# Design review: a nanobody against ribosomal protein uS15

The target was small ribosomal subunit protein uS15 from Neorickettsia.

Target sequence: MVDEKAEVIKKFRTADNDTGSAFVQVALFTRRINNLTRHLQGFKKDYSSRLGLLKIISKRRRLLNYLAKNDCQGCKNLMEMLDIRK

Starting nanobody, numbered sequentially along the chain: QVQLQESGGGLVQPGGSLRLSCAASGSISRILAMGWYRQTPGNQRELVATIASDGRATYADSLKGRFTISRENAENTVYLQMNSLKPEDTAIYYCKYIVALRSGRGRAYWGQGTQVTVSS

Predicted complex (target, then binder):
């Protein structure tokens, strides 16, 4: 019952504002962005998912700006390997 | 603490195939992405392929269609299947992992490299 929800909550609880948590969040947001983008190619009128996608992209951009200031090399490495374009 | 070991390189004729593997040992926290790079003498390492923790793969444009990156879900191992090899694919191939450290840093780990030589 609670174990599956706790597992999901643990993944999103890594959203705490430290540099290591920010790297994990960028990876998790990138996964969701990719999934939502693929979904929307087949469901173009799902406006709720479209709004969610825009919010996640904005959140990821803010985290990437934070990482670029606090761990420039780590940010560059992550963006290259996750194929993230500014 | 994290050590990466490549294997599967060697000499092959044009048109041939090779499968590279990279296994991670040691204490591994959270792997964000894995990938392969290659390097020829006098040049910088160039990206070949990456695979994220969700299995999404990305390839350098010139190599797409000939190379396939994959990962073993139960183990921290990444593979590069190289088909239709050409002499210009001759290089040292390196694996690279990006790991999120508890210290808050994103850390890159590199393997020691494996030589791939494609010649007639």
């Amino acid at each position: 019952m609670v174990d599956e929800k706790a597992e999901v909550i643990k993944k999103f609880r890594t959203a705490d504002n430290d540099t290591g948590s920010a790297f994990v969040q960028v990876a998790l947001f990138t996964r969701r962005i990719n999934n939502l983008t693929r979904h929307l190619q087949g469901f173009k009128k799902d406006y709720s998912s479209r709004l969610g996608l825009l919010k996640i992209i904005s959140k990821r951009r803010r985290l990437l700006n934070y990482l670029a200031k606090n761990d420039c090399q780590g940010c560059k490495n992550l963006m290259e390997m996750l194929d993230i374009r500014k | 603490q994290v050590q990466l070991q490549e294997s599967g390189g060697g000499l092959v004729q044009p048109g041939g195939s090779l499968r590279l593997s990279c296994a991670a040992s040691g204490s591994i926290s959270r792997i964000l992405a894995m990938g392969w790079y290659r390097q020829t003498p006098g040049n910088q390492r160039e990206l070949v392929a990456t695979i994220a923790s969700d299995g999404r793969a990305t390839y350098a444009d010139s190599l797409k269609g000939r190379f396939t990156i994959s990962r073993e879900n139960a183990e921290n191992t990444v593979y590069l299947q190289m088909n239709s090899l050409k002499p210009e694919d001759t290089a040292i191939y390196y694996c690279k992992y990006i790991v999120a450290l508890r210290s808050g840093r994103g850390r890159a780990y590199w393997g020691q490299g494996t030589q791939v030589t494609v010649s007639s």

All structures and outcomes here were computed from a model and remain unverified by measurement.

## Step 1

Carrying threonine 58 to serine and arginine 105 to aspartate, the nanobody was predicted to bind far more weakly than the starting design. Its Thr58 had rested against target Asp83, and Arg105 had formed a salt bridge with target Asp71. No reliable complex emerged, possibly because that bridge gave way to repelling negative charges.

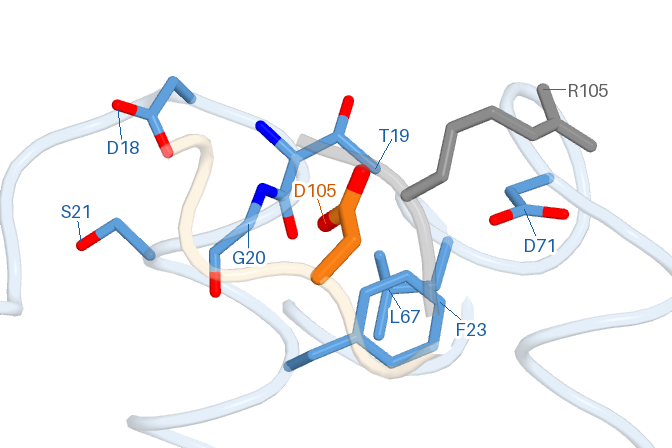
Arginine 105 to aspartate, overlaid on the earlier pose near target Asp71, with the old side chain gray, the new orange and target residues blue. The close-ups each come from a single predicted structure, whose polar contacts are dashed; a bond that most other predictions lack is treated as absent in the text.

## Step 2

Given arginine 30 to serine and alanine 33 to arginine, predicted binding dropped sharply. Binder Arg30 had touched target Val24, and Ala33 target Met81. The variant could not be placed confidently; a long, charged side chain may have fitted poorly beside the nonpolar methionine.

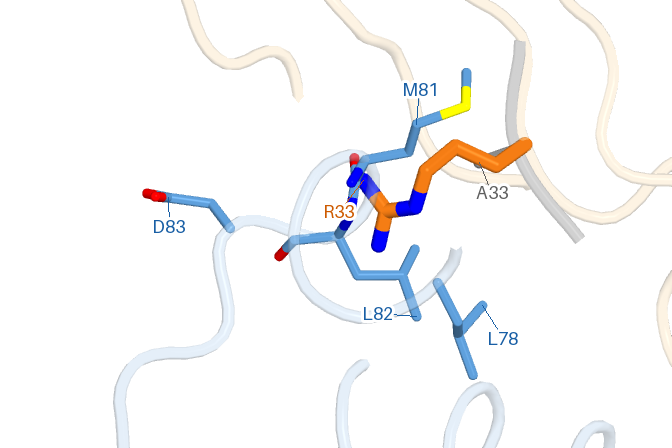
Alanine 33 to arginine, overlaid near target Leu78, Met81 and Leu82.

## Step 3

Against the working design, isoleucine 98 to asparagine with glycine 104 to leucine likely lost heavily on binding. Binder Ile98 had packed against target Asn77 and Met81, while Gly104 grazed target Thr19, Gly20 and Phe23. With no dependable pose, lost hydrophobic contact and a crowded loop both remained plausible causes.

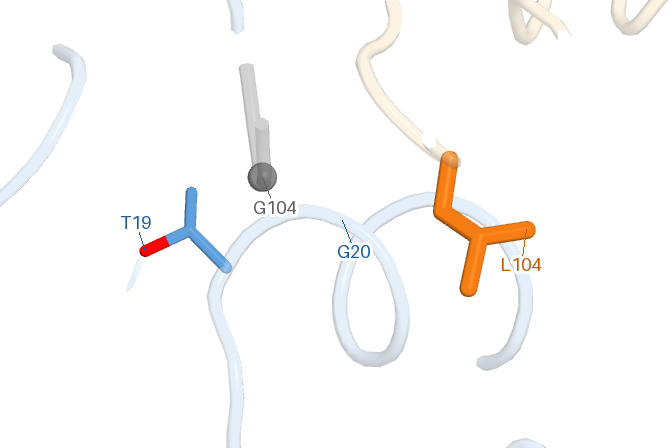
Glycine 104 to leucine, overlaid near target Thr19 and Gly20.

## Step 4

With arginine 56 to aspartate, glycine 104 to tyrosine and arginine 105 to asparagine, the nanobody was expected to bind much more weakly. Its Arg56 had touched target Asn34 near the like-charged Arg38. The new pose was uncertain, but losing the bridge to target Asp71 or the glycine's flexibility may have outweighed any relief of repulsion.

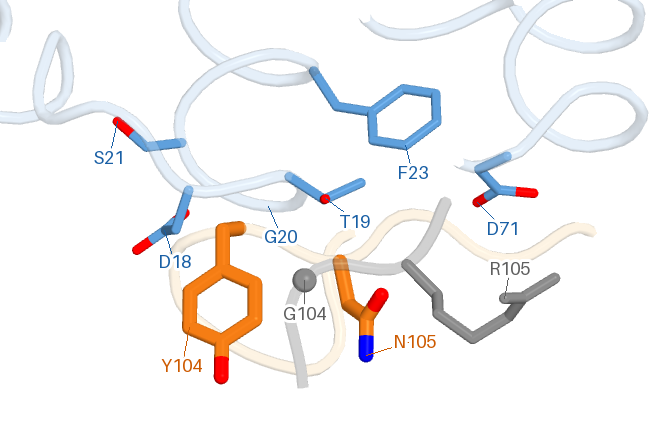
Glycine 104 to tyrosine and arginine 105 to asparagine, overlaid near target Gly20 and Asp71.

## Step 5

Modelled binding, given arginine 30 to histidine, leucine 32 to isoleucine and glycine 35 to glutamate, fell steeply. Binder Arg30 had met target Val24, Leu32 had covered target Phe23, Val24 and Leu78, and Gly35 had brushed target Met81. No convincing complex formed, perhaps because glutamate would have buried a charge beside the methionine.

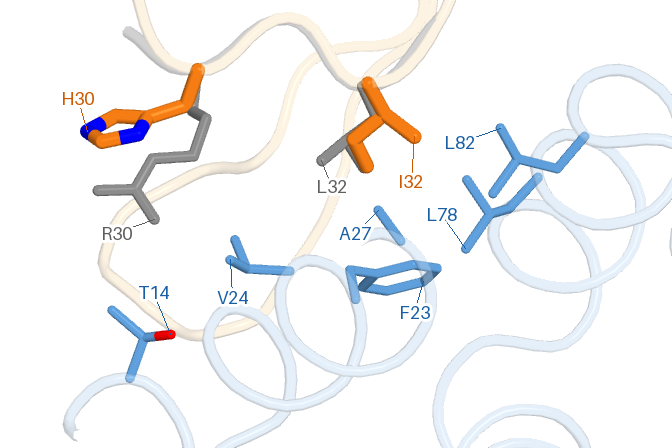
Leucine 32 to isoleucine and arginine 30 to histidine, overlaid near target Phe23 and Val24.

## Step 6

Alanine 52 to serine with arginine 56 to glycine likely lost to the working design on binding. Binder Ser52, like the alanine, only skimmed target Leu82. Gly56 removed the charge near target Arg38 but kept no stable contact, giving up target Asn34. Elsewhere, packing against target Glu80 and Asp83 and a hydrogen bond to target Asn77 disappeared, suggesting a wider loosening.

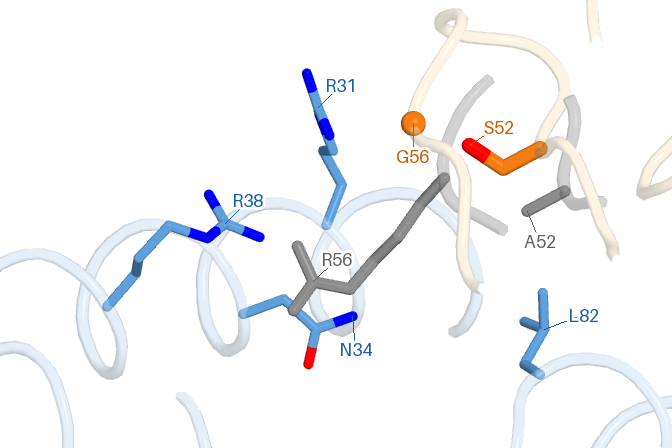
Arginine 56 to glycine and alanine 52 to serine, with target Asn34, Arg38 and Leu82.

## Step 7

Carrying threonine 50 to lysine, aspartate 54 to glutamate and leucine 101 to tyrosine, the nanobody was predicted to be a far weaker binder. Its Thr50 had packed against target Met81 and hydrogen-bonded to that residue's backbone; Asp54 had met target Arg31, and Leu101 had grazed target Gly20. The larger replacements gave no trustworthy pose, leaving the cause unresolved.

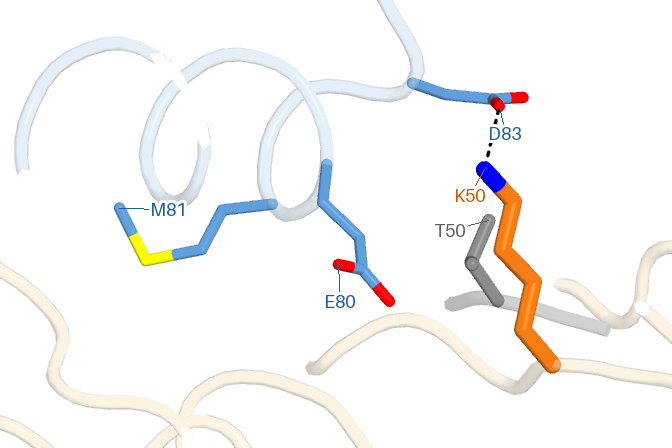
Threonine 50 to lysine, with target Glu80, Met81 and Asp83.

## Step 8

Given glycine 35 to leucine and threonine 58 to alanine, computed binding dropped greatly. No pose was reliable, but leucine may have crowded target Met81, which the glycine had just reached, while alanine may have forfeited the threonine's contact with target Asp83.

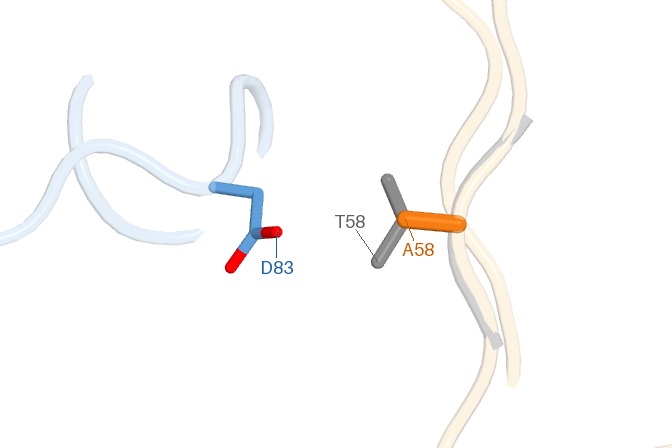
Threonine 58 to alanine, overlaid near target Asp83.

## Step 9

Against the working design, alanine 33 to valine, arginine 56 to tyrosine and isoleucine 98 to phenylalanine likely won on binding. Binder Val33 reached target Leu82 as well as Met81. Tyr56 retained the contact with target Asn34 without holding a positive charge near Arg38. Where Ile98 had met target Asn77 and Met81, the Phe98 ring spanned target Phe23, Gly74, Asn77 and Leu78.

Broader hydrophobic packing and reduced repulsion could both have helped, though no change was isolated. All three were carried forward.

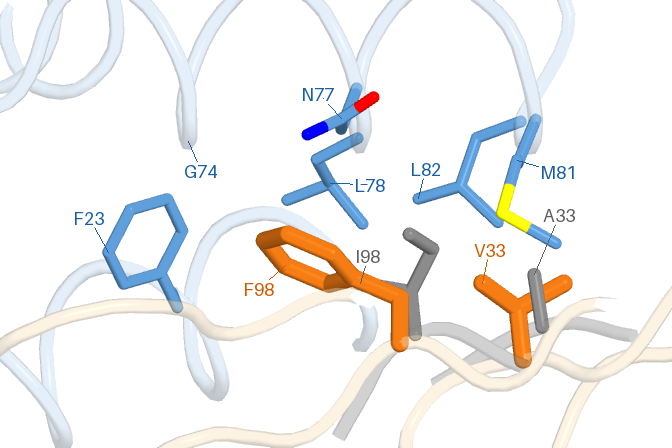
Isoleucine 98 to phenylalanine and alanine 33 to valine, with target Phe23, Leu78, Met81 and Leu82.

## Step 10

With threonine 58 to asparagine and lysine 96 to asparagine, the nanobody was expected to bind more weakly than the new working design. Its Asn58 still touched target Asp83. Asn96 stayed against target Met81 but lost the lysine's hydrogen bond to target Asn77 and salt bridge to Glu80. Those losses probably outweighed a new contact between binder Leu32 and target Ala27.

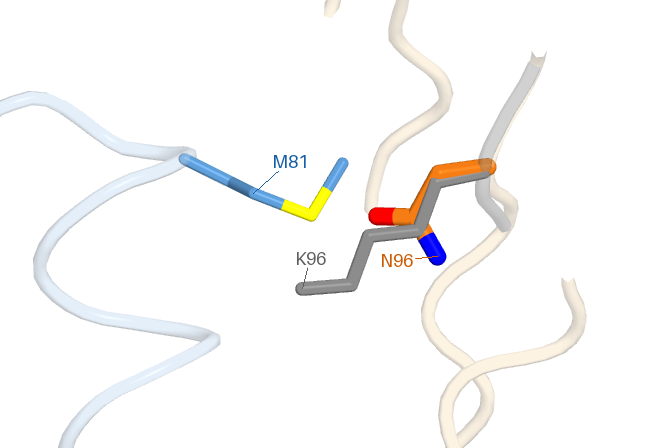
Lysine 96 to asparagine near target Met81, with the old binder overlaid on the new pose.

## Step 11

Predicted binding, given glycine 35 to valine, threonine 50 to tyrosine and lysine 96 to leucine, fell sharply. Binder Val35 and Leu96 lay against target Met81, while Tyr50 traded that residue for target Leu82 and a hydrogen bond to the Ala27 backbone. The pose shifted: binder Val33 lost its packing, and the polar links from Tyr37 and position 96 to target Glu80 vanished, as did the latter's bond to Asn77. New contacts, including binder Tyr37 with target Met81, apparently did not compensate.

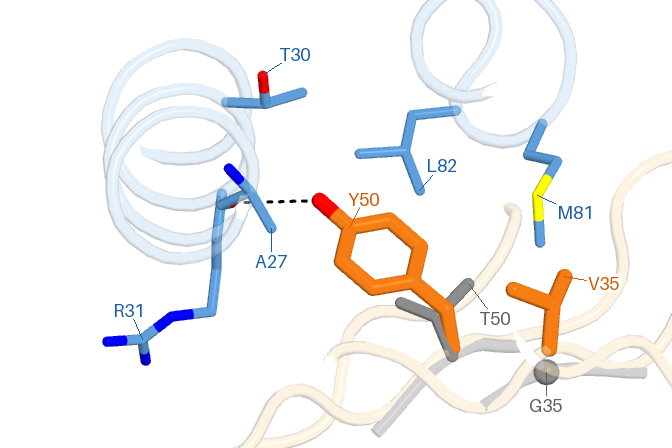
Threonine 50 to tyrosine and glycine 35 to valine near target Ala27, Met81 and Leu82, with the old binder overlaid.

## Step 12

Threonine 50 to tryptophan, serine 103 to leucine and glycine 104 to leucine likely lost to the working design on binding by a wide margin. Binder Trp50 contacted target Thr30, Met81 and Leu82, with its hydrogen bond moving to the Leu82 backbone. Position 103 remained peripheral, and Leu104 touched target Asp18 but lost the glycine's backbone hydrogen bond to target Gly20. Despite gains elsewhere, binder Tyr37 now held only the backbone of target Glu80, and Asp54 left target Arg31. The added bulk seemingly displaced more useful interactions.

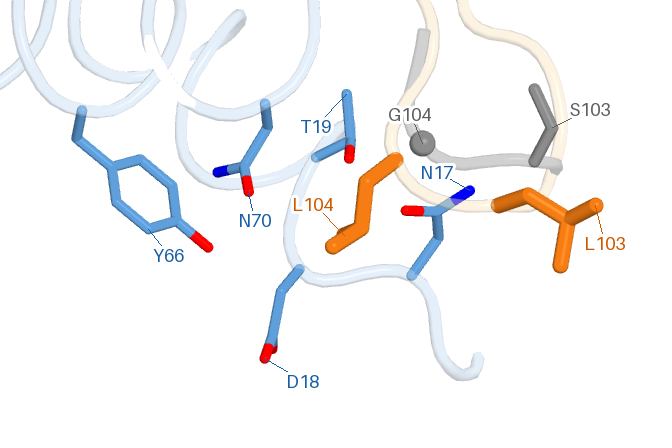
Glycine 104 to leucine and serine 103 to leucine near target Asp18 and Thr19, with the old binder overlaid.

## Step 13

Carrying alanine 52 to glycine and alanine 100 to proline, the nanobody was predicted to bind more strongly than the working design. Its position 52 made no lasting contact before or after. Ala100 had only brushed target Gly20, Phe23 and Val24, whereas Pro100 settled against the phenylalanine. Binder Leu32 gained target Ala27, and Tyr56 moved from target Asn34 to Arg31.

Proline packs well against aromatic rings and may have stiffened the loop, although the glycine could have contributed indirectly. Both changes were kept.

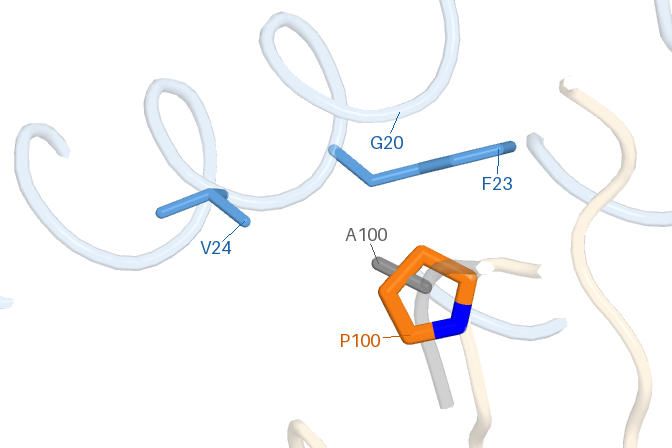
Alanine 100 to proline, with target Gly20, Phe23 and Val24.

## Step 14

Given arginine 30 to serine and valine 33 to arginine, modelled binding dropped far below the updated working design's. Binder Arg30 had merely grazed target Thr14, while Val33 had sat against target Met81. As in step 2, no credible pose emerged, again suggesting that arginine was too large or polar for position 33.

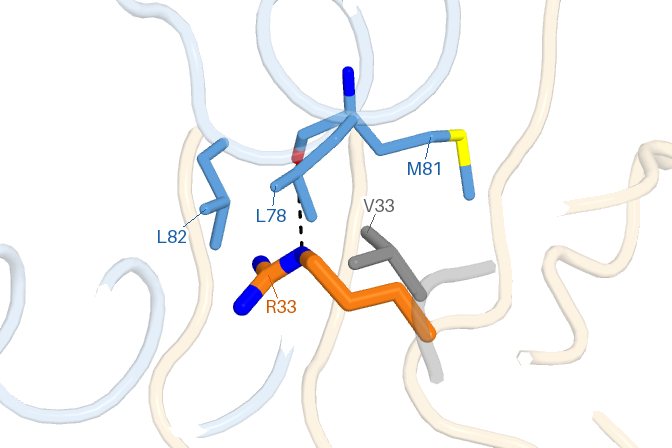
Valine 33 to arginine, with target Leu78, Met81 and Leu82.

## Step 15

Against the working design, arginine 30 to serine with leucine 32 to asparagine likely lost badly on binding. Binder Leu32 had covered target Phe23, Val24 and Ala27, a nonpolar patch presumably ill suited to an amide. The pose was unresolved, however, and Ser30, never tried alone, could not be ruled out.

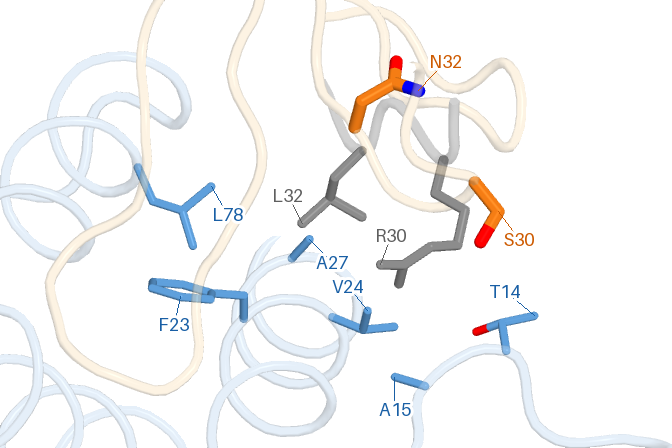
Leucine 32 to asparagine and arginine 30 to serine, overlaid near target Thr14, Phe23 and Val24.

## Step 16

With leucine 32 to phenylalanine and tyrosine 56 to tryptophan, the nanobody was expected to be a much weaker binder. Its Phe32 met the same target residues as the leucine. Trp56 touched target Asn34, giving up the tyrosine's packing against target Arg31 and hydrogen bond to Asn35. Losing the hydroxyl may have mattered, but the contacts did not fully explain so large a drop.

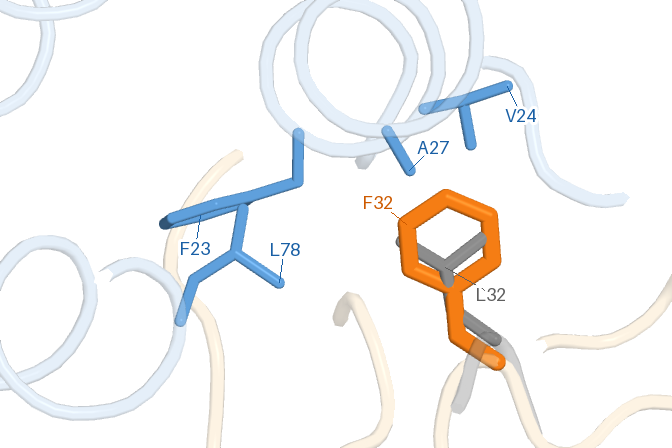
Leucine 32 to phenylalanine, with target Phe23, Val24 and Ala27.

## The final design

The best design came from step 13 and was predicted to bind far better than the start. It differed by Val33, Gly52, Tyr56, Phe98 and Pro100.

Final sequence: QVQLQESGGGLVQPGGSLRLSCAASGSISRILVMGWYRQTPGNQRELVATIGSDGYATYADSLKGRFTISRENAENTVYLQMNSLKPEDTAIYYCKYFVPLRSGRGRAYWGQGTQVTVSS

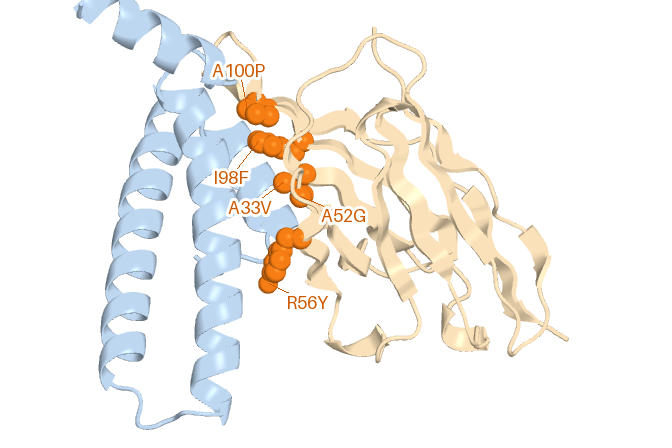
The final complex, with the target pale blue, the binder pale orange and side chains that differ from the start as orange spheres.

## What this target wants from a binder

The predictions favored fitted hydrophobic cover over the target's helices: binder Leu32, an aromatic Phe98 and a compact Pro100 around target Phe23, with modestly sized Val33 and Thr50 against target Met81.

They also favored matched polar partners. Binder Tyr37 and Lys96 held target Glu80, with the lysine also bonding to target Asn77. Binder Arg105 paired with target Asp71, Asp54 with target Arg31, and a neutral Tyr56 engaged target Arg31 and Asn35.

The model disfavored variants that enlarged binder Gly35, Thr50 or Gly104, put polar or charged side chains at 32, 33 or 98, removed the positive charge at 96 or 105, or enlarged 32 and 56 together. Every variant replacing binder Arg30 also fared poorly. Because changes always came in groups, each single-position preference remained an inference.